# Interface edits in a minibinder for an Algoriphagus outer membrane protein

The target was an Algoriphagus outer membrane protein with a beta-barrel domain.

Target sequence: MRSIRVLIFLISVFASISGGYGQENKFDFQVKLGYLSQVNTPKSESPAQYGGYVGYGVFKDSNLGRMTFDLDLNYLSKHTPKELRINNYEGFSLKGQANYLLKIFPIGDSFLYFGPGIAIHQPLKSSGVNNGPSFGANGKIIVPATLGGVRFYFTYDLDFLTGPGFWRNGIGIAFSPNSKN

Starting binder: SVEEAAEEAVADLTEMYQETLKAYKATSDEDGELKEALRKELINLSASIIFVQLFYAMYLPFVNNN

This is the structural model for those sequences.
Amino acid sequence: MRSIRVLIFLISVFASISGGYGQENKFDFQVKLGYLSQVNTPKSESPAQYGGYVGYGVFKDSNLGRMTFDLDLNYLSKHTPKELRINNYEGFSLKGQANYLLKIFPIGDSFLYFGPGIAIHQPLKSSGVNNGPSFGANGKIIVPATLGGVRFYFTYDLDFLTGPGFWRNGIGIAFSPNSKN
Amino acid sequence: SVEEAAEEAVADLTEMYQETLKAYKATSDEDGELKEALRKELINLSASIIFVQLFYAMYLPFVNNN
């Protein structure tokens, strides 16, 4: 069973960040897209799944690093279930993620960032038993670049979802159209 | 408000936990695969409640311009 209230909570966080204050909003935002691969572990008989994501990120910089929040719509390839299986999050799912990234070393006028985070994953398709939200640990790397005067980052995310017991890799790009950071 | 949304999400997850627990207790030990899957879902729901609260706790300093 999906939790509509978890979805509403995630959406409300990002709505609040994006527009709720207006006056002293010191956040920069990013538009994200990327590629997903998932290995169902430790002993899932599901094959590897592949897909993509589109997402929205916000971040706030400090002397020590970068605090980020991400809201991603994920899609993973279908998998034919054998019988009663744990949901492997095939089809669409929504991810809310929060990281604290540390400055690792400078690249141009920015930094390579790396840091841990947490994620809440909600599958939007019912499959098997595990259809509620799951939490996950996340590791994120972002590598700055510039294209045509626009700041962007190559991104890597590694998620581990403890409930279903699988690893998810994300490789993508995040654009910061209103920020040189 | 975001606080109300978090509280409602926790309440919803708690209700889902109770429903899943009821199904777990009603499942025969002979259906061990289903019973194990329900046990894992109970753990997942408990952890998700904690992470909704943790996600909200990280949100507060982010927006309060601390």

All structures and effects on binding were computed, not measured, and may be mistaken.

## The target's N-terminus and the loop around Arg85

The first mutant combined Asp12→Glu and Asn44→Thr. Asp12, in the binder's first helix, hydrogen-bonded to target Ser3 and touched Arg5; Asn44, in the second, bonded to the backbone of target Pro133. This variant was predicted to gain affinity and became the template, the design against which subsequent edits were made and judged. Glu12 kept the old contacts and added hydrogen bonds to the backbone of target Ile4 and Arg5, while Thr44 rested against target Ser134. Glutamate's extra reach plausibly suited the exposed amides at the start of the target's helix, although neither edit was tested alone.

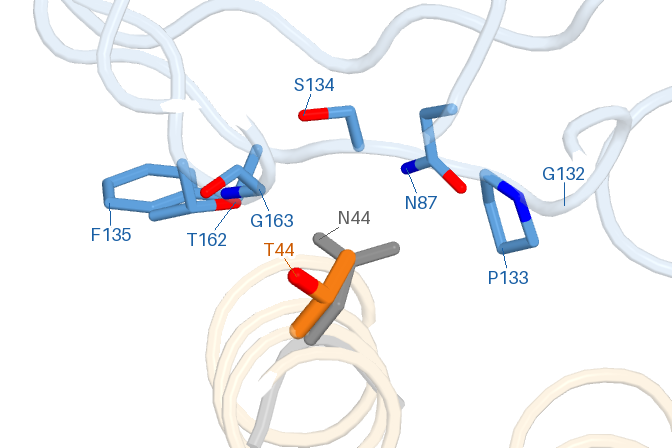
Asn44→Thr near target Pro133, Ser134 and Phe135, with the old side chain gray, the new one orange and target residues blue. In every panel, a dashed line is a polar contact in that particular model; only those that persist from model to model count as bonds in the text.

Glu12→Phe was paired with Tyr59→Lys, which replaced a ring that hydrogen-bonded to target Ser16 and lay against Val13, Ile17 and Phe69. The predicted effect on binding was a large reduction. The binder could not be placed reliably. Phenylalanine cannot make glutamate's side-chain hydrogen bonds, and lysine would bring charge into a mostly nonpolar site, so either could have been responsible.

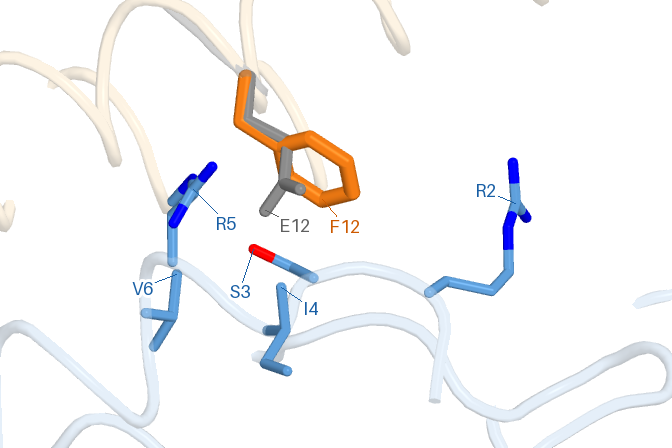
Glu12→Phe, laid onto the template's pose, near target Ser3, Ile4 and Arg5.

Leu34→Met and Glu41→Ser altered the second helix, where Leu34 grazed target Leu84 and Arg85, and Glu41 formed a salt bridge with that arginine. The pair appeared to impair modelled binding severely. No dependable structure emerged, leaving loss of the salt bridge as only a possible cause.

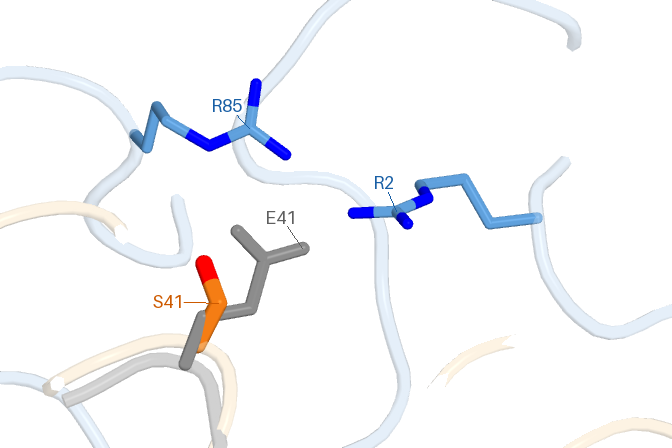
Glu41→Ser, superimposed on the template's pose, with target Arg2 and Arg85.

Glu12→Asp and Leu34→Glu shortened the side chain bonded to the target's N-terminal segment and put a charge beside target Leu84. Together they gave a compromised predicted affinity. Asp12 touched target Arg2 and Arg5 without the former hydrogen bonds, and Glu34 found no lasting partner. Aspartate was probably too short to maintain glutamate's network.

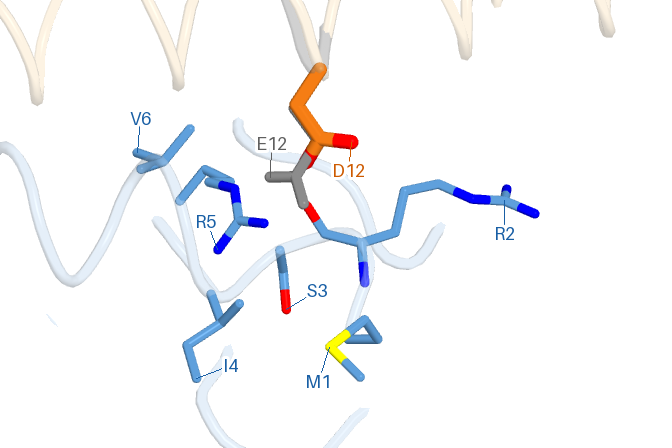
Glu12→Asp beside target Met1 through Val6.

At the same sites, Glu12→Asp was combined with Leu34→Tyr. This mutant was predicted to lose a great deal of affinity. Asp12 exchanged its hydrogen bonds for a salt bridge to target Arg5, Tyr34 leaned on target Arg85, and the binder shifted, separating its Thr44 and Ala47 from target Ser134 and Phe135. A weaker anchor and a bulkier loop contact may together have displaced it.

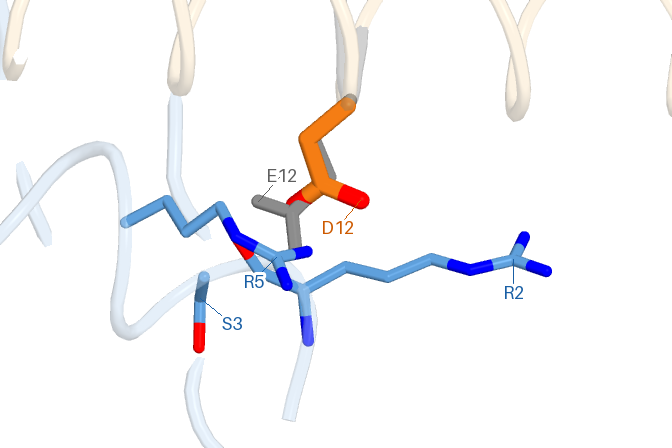
Glu12→Asp with target Arg2, Ser3 and Arg5, the template laid onto the new pose.

Ala37→Leu and Leu38→Ile changed neighbours that both contacted target Arg85, with Ala37 also meeting target Leu84. The computed effect on binding was a sharp reduction. The mutant's position was too uncertain to assign contacts, but a larger residue at 37 or altered branching at 38 might have crowded the loop.

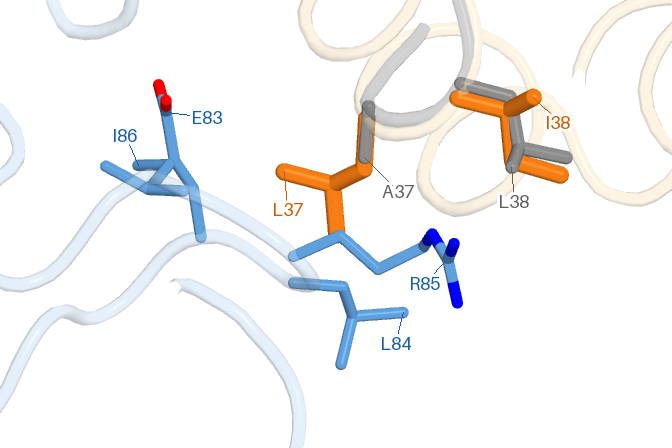
Ala37→Leu and Leu38→Ile, placed on the template's pose, beside target Glu83 through Ile86.

## The strands around Phe135 and Tyr100, and their flanks

Phe51→Tyr added a hydroxyl to a ring lying against target Ile118, Ile120 and Phe135, while Tyr59→Phe removed the hydroxyl bonded to target Ser16. The exchange appeared to impair predicted binding greatly. Phe59 kept its packing without the hydrogen bond, and Tyr51 left target Ile120 and reached Gly136. Both the missing bond and a polar group in nonpolar surroundings were plausible costs.

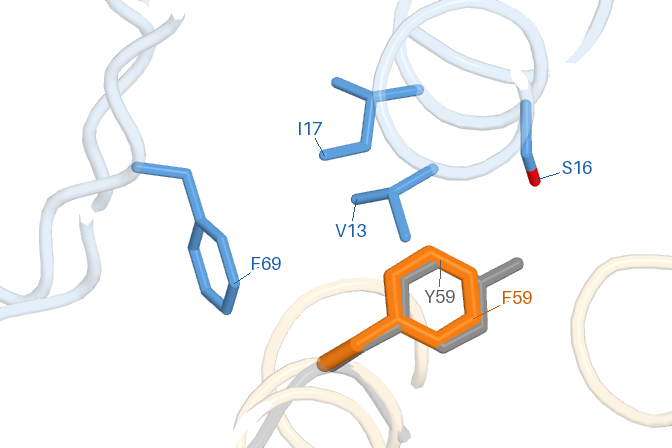
Tyr59→Phe among target Val13, Ser16, Ile17 and Phe69.

Met16→Asp replaced a residue that brushed target Ser3 and Pro133, and Lys40→Tyr one with no persistent contact. Introduced into the template, they lowered the expected affinity. Asp16 only grazed target Ser3, while Tyr40 and binder Glu36 engaged target Arg85. The cost may have been indirect, since binder Glu12 lost its hydrogen bond to target Ser3.

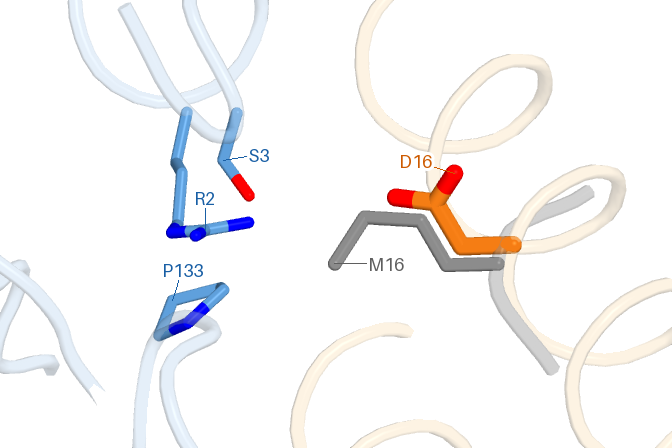
Met16→Asp near target Arg2, Ser3 and Pro133.

Ser48→Gly and Pro61→Glu both fell in the second helix, where Ser48 rested on target Pro133 and Pro61 had no stable partner. This mutant was predicted to gain affinity and became the new template. Glu61 lay against target Met67 and hydrogen-bonded to Tyr100. Gly48 only skimmed target Phe135, but binder Leu13 and Thr44 now met that ring, and binder Phe51 reached target Gly136. The new bond, closer seating allowed by glycine, or both could explain the gain.

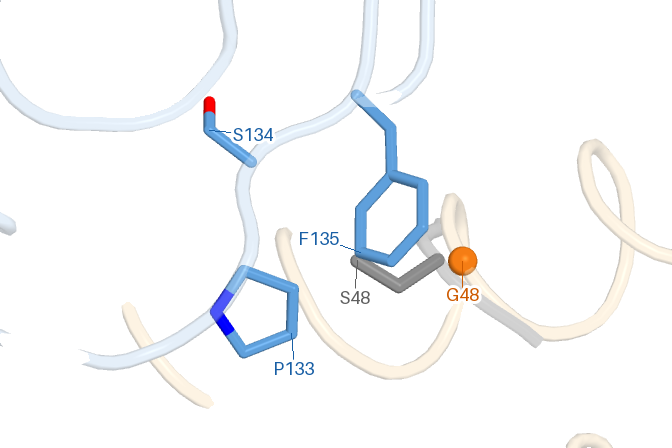
Ser48→Gly opposite target Pro133, Ser134 and Phe135.

Lys40→Gln came with Thr44→Asn. In the new template, Lys40 formed a salt bridge with target Glu83 but sat near the like charge of target Lys43, and Thr44 touched target Phe135. The predicted effect on binding was about neutral, and the template was retained. Both new residues contacted target Gly163, and Asn44 hydrogen-bonded to target Thr162 and the backbone of Pro133 and Phe135. These bonds may have offset the loss of the salt bridge and of packing against target Leu84.

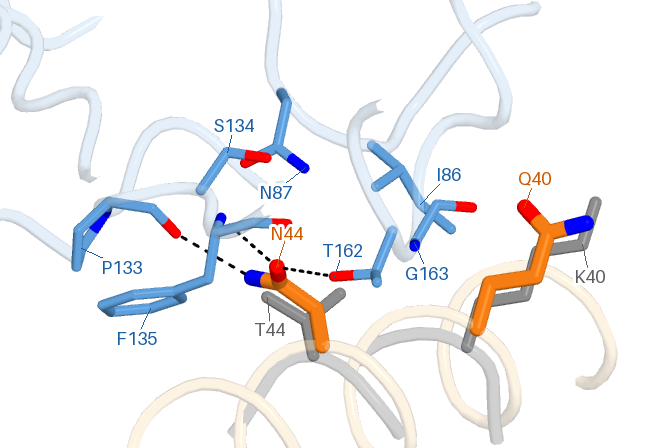
Thr44→Asn and Lys40→Gln with target Pro133, Phe135, Thr162 and Gly163.

Leu54→Pro and Glu61→Tyr replaced, respectively, a contact with target Ile118 and the hydrogen-bond partner of target Tyr100. The edits appeared to impair computed binding. Pro54 scarcely reached Ile118, and Tyr61 retained only target Met67. Proline may have distorted the helix, compounding the loss of the bond.

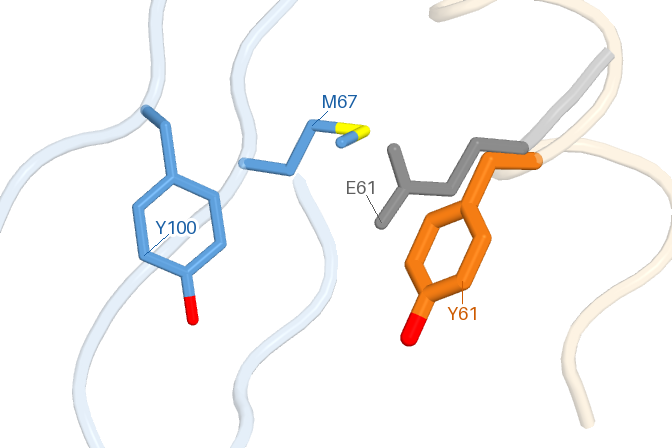
Glu61→Tyr beside target Met67 and Tyr100.

Lys40→Gln, removing the charge paired with target Glu83, was next combined with Gly48→Ser, opposite target Phe135. The resulting predicted affinity was compromised. Gln40 made no consistent contact; Ser48 touched Phe135, but binder Thr44 no longer did, and binder Leu34 and Ala37 left target Leu84. Serine may have held the helix away, with no Asn44 this time to compensate for the missing salt bridge.

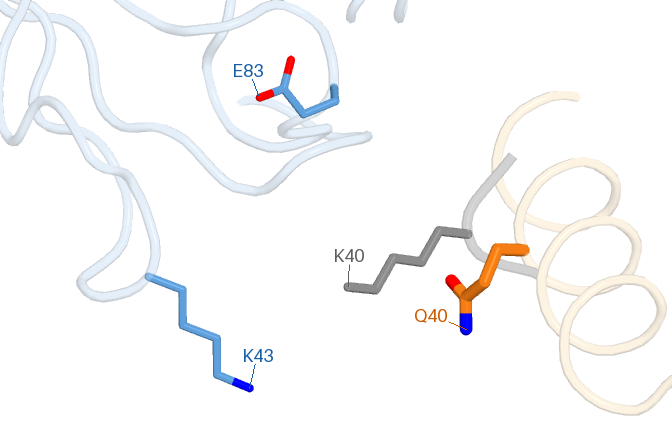
Lys40→Gln with target Lys43 and Glu83.

Leu34→Met changed a contact with target Leu84, and Met58→Gly removed a side chain spanning target Met67, Ala98, Asn99, Tyr100 and Ile118. The variant was expected to lose affinity. Met34 disengaged, Gly58 made only glancing contacts, and the binder moved, breaking the bond from its Glu12 to target Ser3. Uncovering the strand surface was a likely contributor.

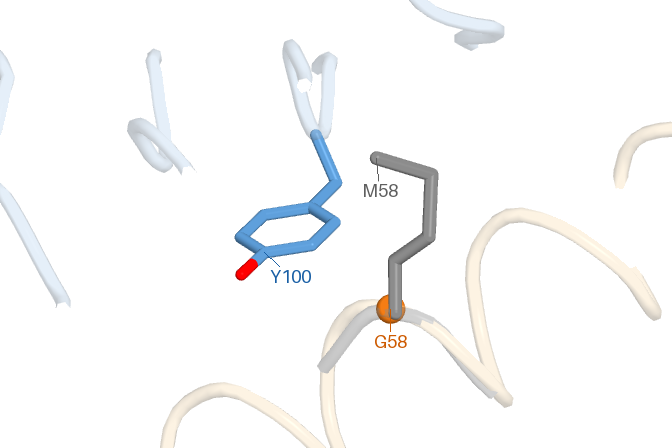
Met58→Gly near target Tyr100, with the template superimposed on the new pose.

## The target helix around Phe9 and the adjoining strands

Val2→Leu enlarged a residue touching target Ser12 and Val13, while Phe51→Lys replaced the ring against target Ile118, Phe135 and Gly136. The modelled effect on binding was a reduction. Leu2 added target Phe9 and Lys51 kept the same neighbours, though binder Leu34 left target Leu84. The contacts explained little, but burying a charge on a nonpolar surface was probably costly.

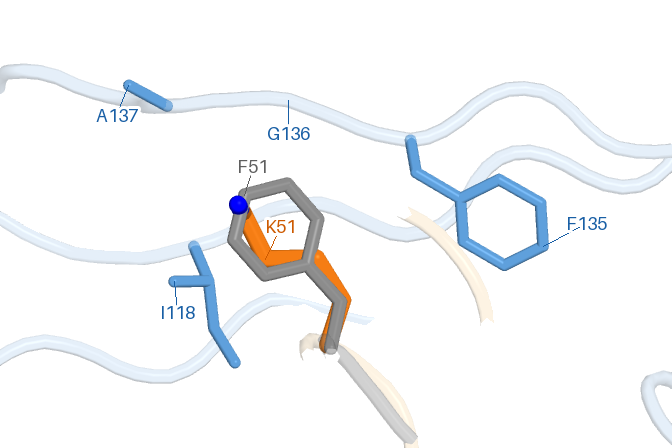
Phe51→Lys against target Ile118, Phe135, Gly136 and Ala137.

Glu12→Asp, at the site bonded to target Ser3 and Arg5, was paired with Val52→Arg, at a contact with target Phe9. They appeared to weaken predicted binding substantially. Asp12 again lacked the hydrogen bonds, and packing was lost at target Arg5, Leu84 and Phe135. Arg52 still touched Phe9, but its size and charge probably fitted poorly there.

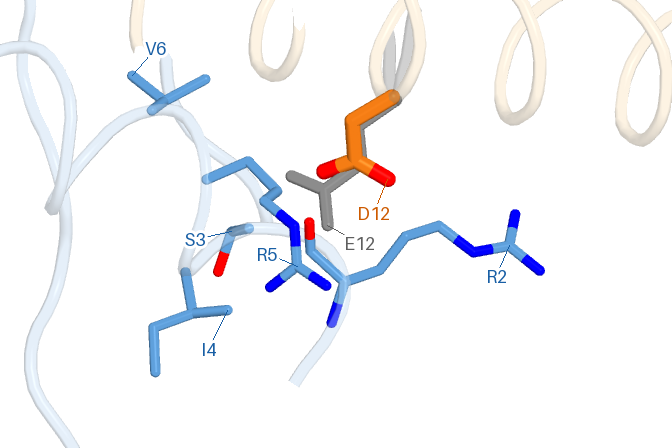
Glu12→Asp alongside target Arg2 through Val6.

Leu34→Asn and Met58→Phe altered the contacts with target Leu84 and with the strand surface around target Ala98. In the binder, they gave a lower computed affinity. Asn34 lost hold of the loop, and Phe58 gained target Phe69 but left Ile118. Binder Tyr59 and Leu54 lost those same two partners, respectively, suggesting that the rigid ring disturbed packing that flexible methionine allowed.

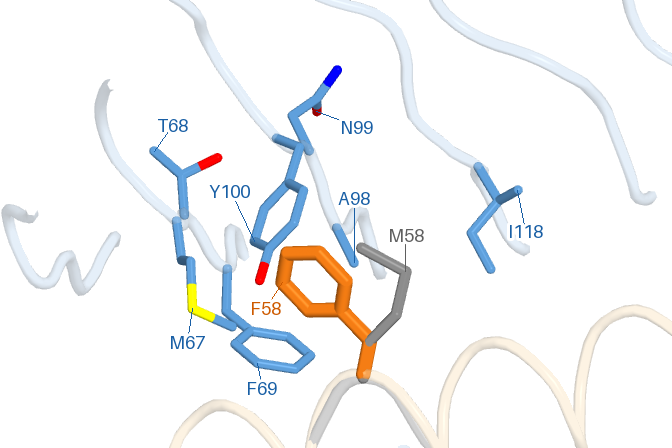
Met58→Phe among target Met67, Phe69, Ala98, Tyr100 and Ile118.

Ala6→Tyr and Met16→Asp lay in the first helix, where Ala6 touched target Phe9 and Met16 touched target Met1 and Ser3. The mutant was predicted to keep roughly the template's affinity and was not carried forward. Tyr6 stayed on Phe9, whereas Asp16 had no regular contact. The methionine's contacts thus seemed dispensable here, unless tyrosine made up for them.

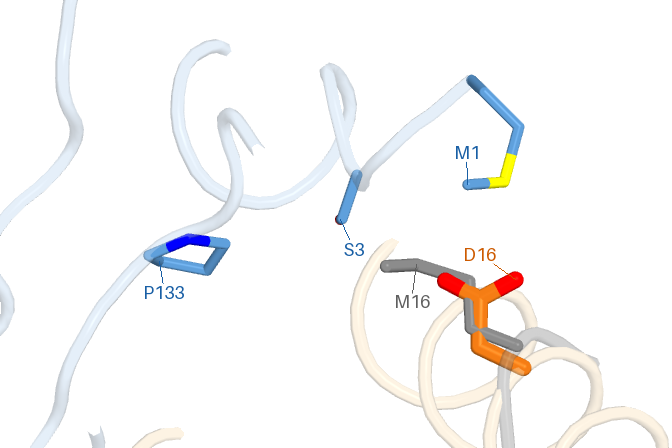
Met16→Asp near target Met1, Ser3 and Pro133.

Ala6→Tyr, facing target Phe9, was also combined with Ala9→Val, at a position against target Arg5 and Val6. Judged against the template, the predicted effect on binding was a reduction. Both new side chains touched Phe9, the binder shifted, and its Glu12 lost target Ser3. Because Tyr6 had been tolerated alongside Asp16, crowding by valine, alone or with the tyrosine, seemed the likelier cause.

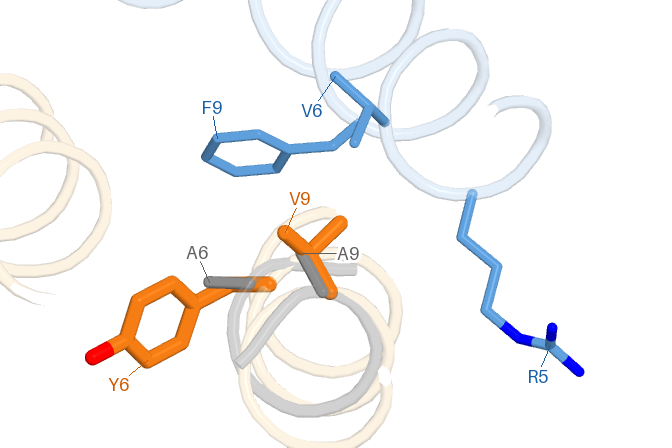
Ala9→Val and Ala6→Tyr with target Arg5, Val6 and Phe9, the template laid onto the new pose.

## The interface as a whole

The best design carried Asp12→Glu, Asn44→Thr, Ser48→Gly and Pro61→Glu. Its interface was modelled with confidence, and it was predicted to bind far better than the starting binder.

Final binder: SVEEAAEEAVAELTEMYQETLKAYKATSDEDGELKEALRKELITLSAGIIFVQLFYAMYLEFVNNN

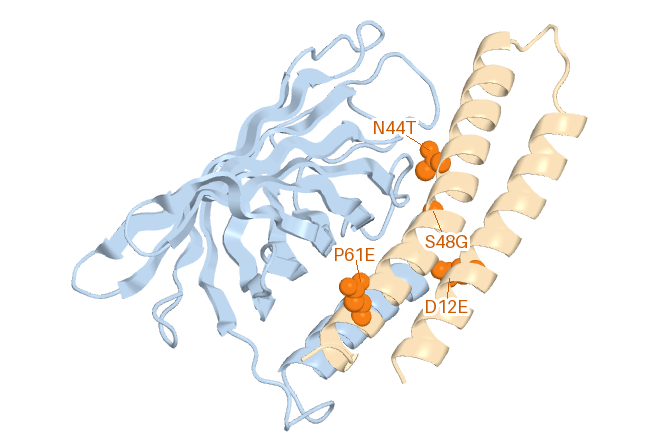
The final complex, with the target pale blue, the binder pale orange and side chains that differ from the start as orange spheres.

Because edits always came in pairs, preferences at single positions remained inferences. The predictions favored a largely nonpolar face on the binder's second helix: phenylalanine at 51 against target Ile118 and Phe135, valine at 52 beside target Phe9, leucine at 54, flexible methionine at 58 across the strands, and tyrosine at 59 bonded to target Ser16. Binder Phe55 and Phe62 bridged the target's helix and strands extensively, but were never varied.

Around this core, the predictions favored glutamate at 12, long enough to bond to the start of the target's helix, and glutamate at 61 beside target Tyr100. They also favored small residues at 9, 37 and 48 and leucine at 34 against target Leu84, while position 44 accepted threonine or, together with Gln40, asparagine. They disfavored mutants that put positive charge in the nonpolar core, introduced proline at 54, removed or stiffened the side chain at 58, or gave up the hydrogen bonds at 12, 59 or 61.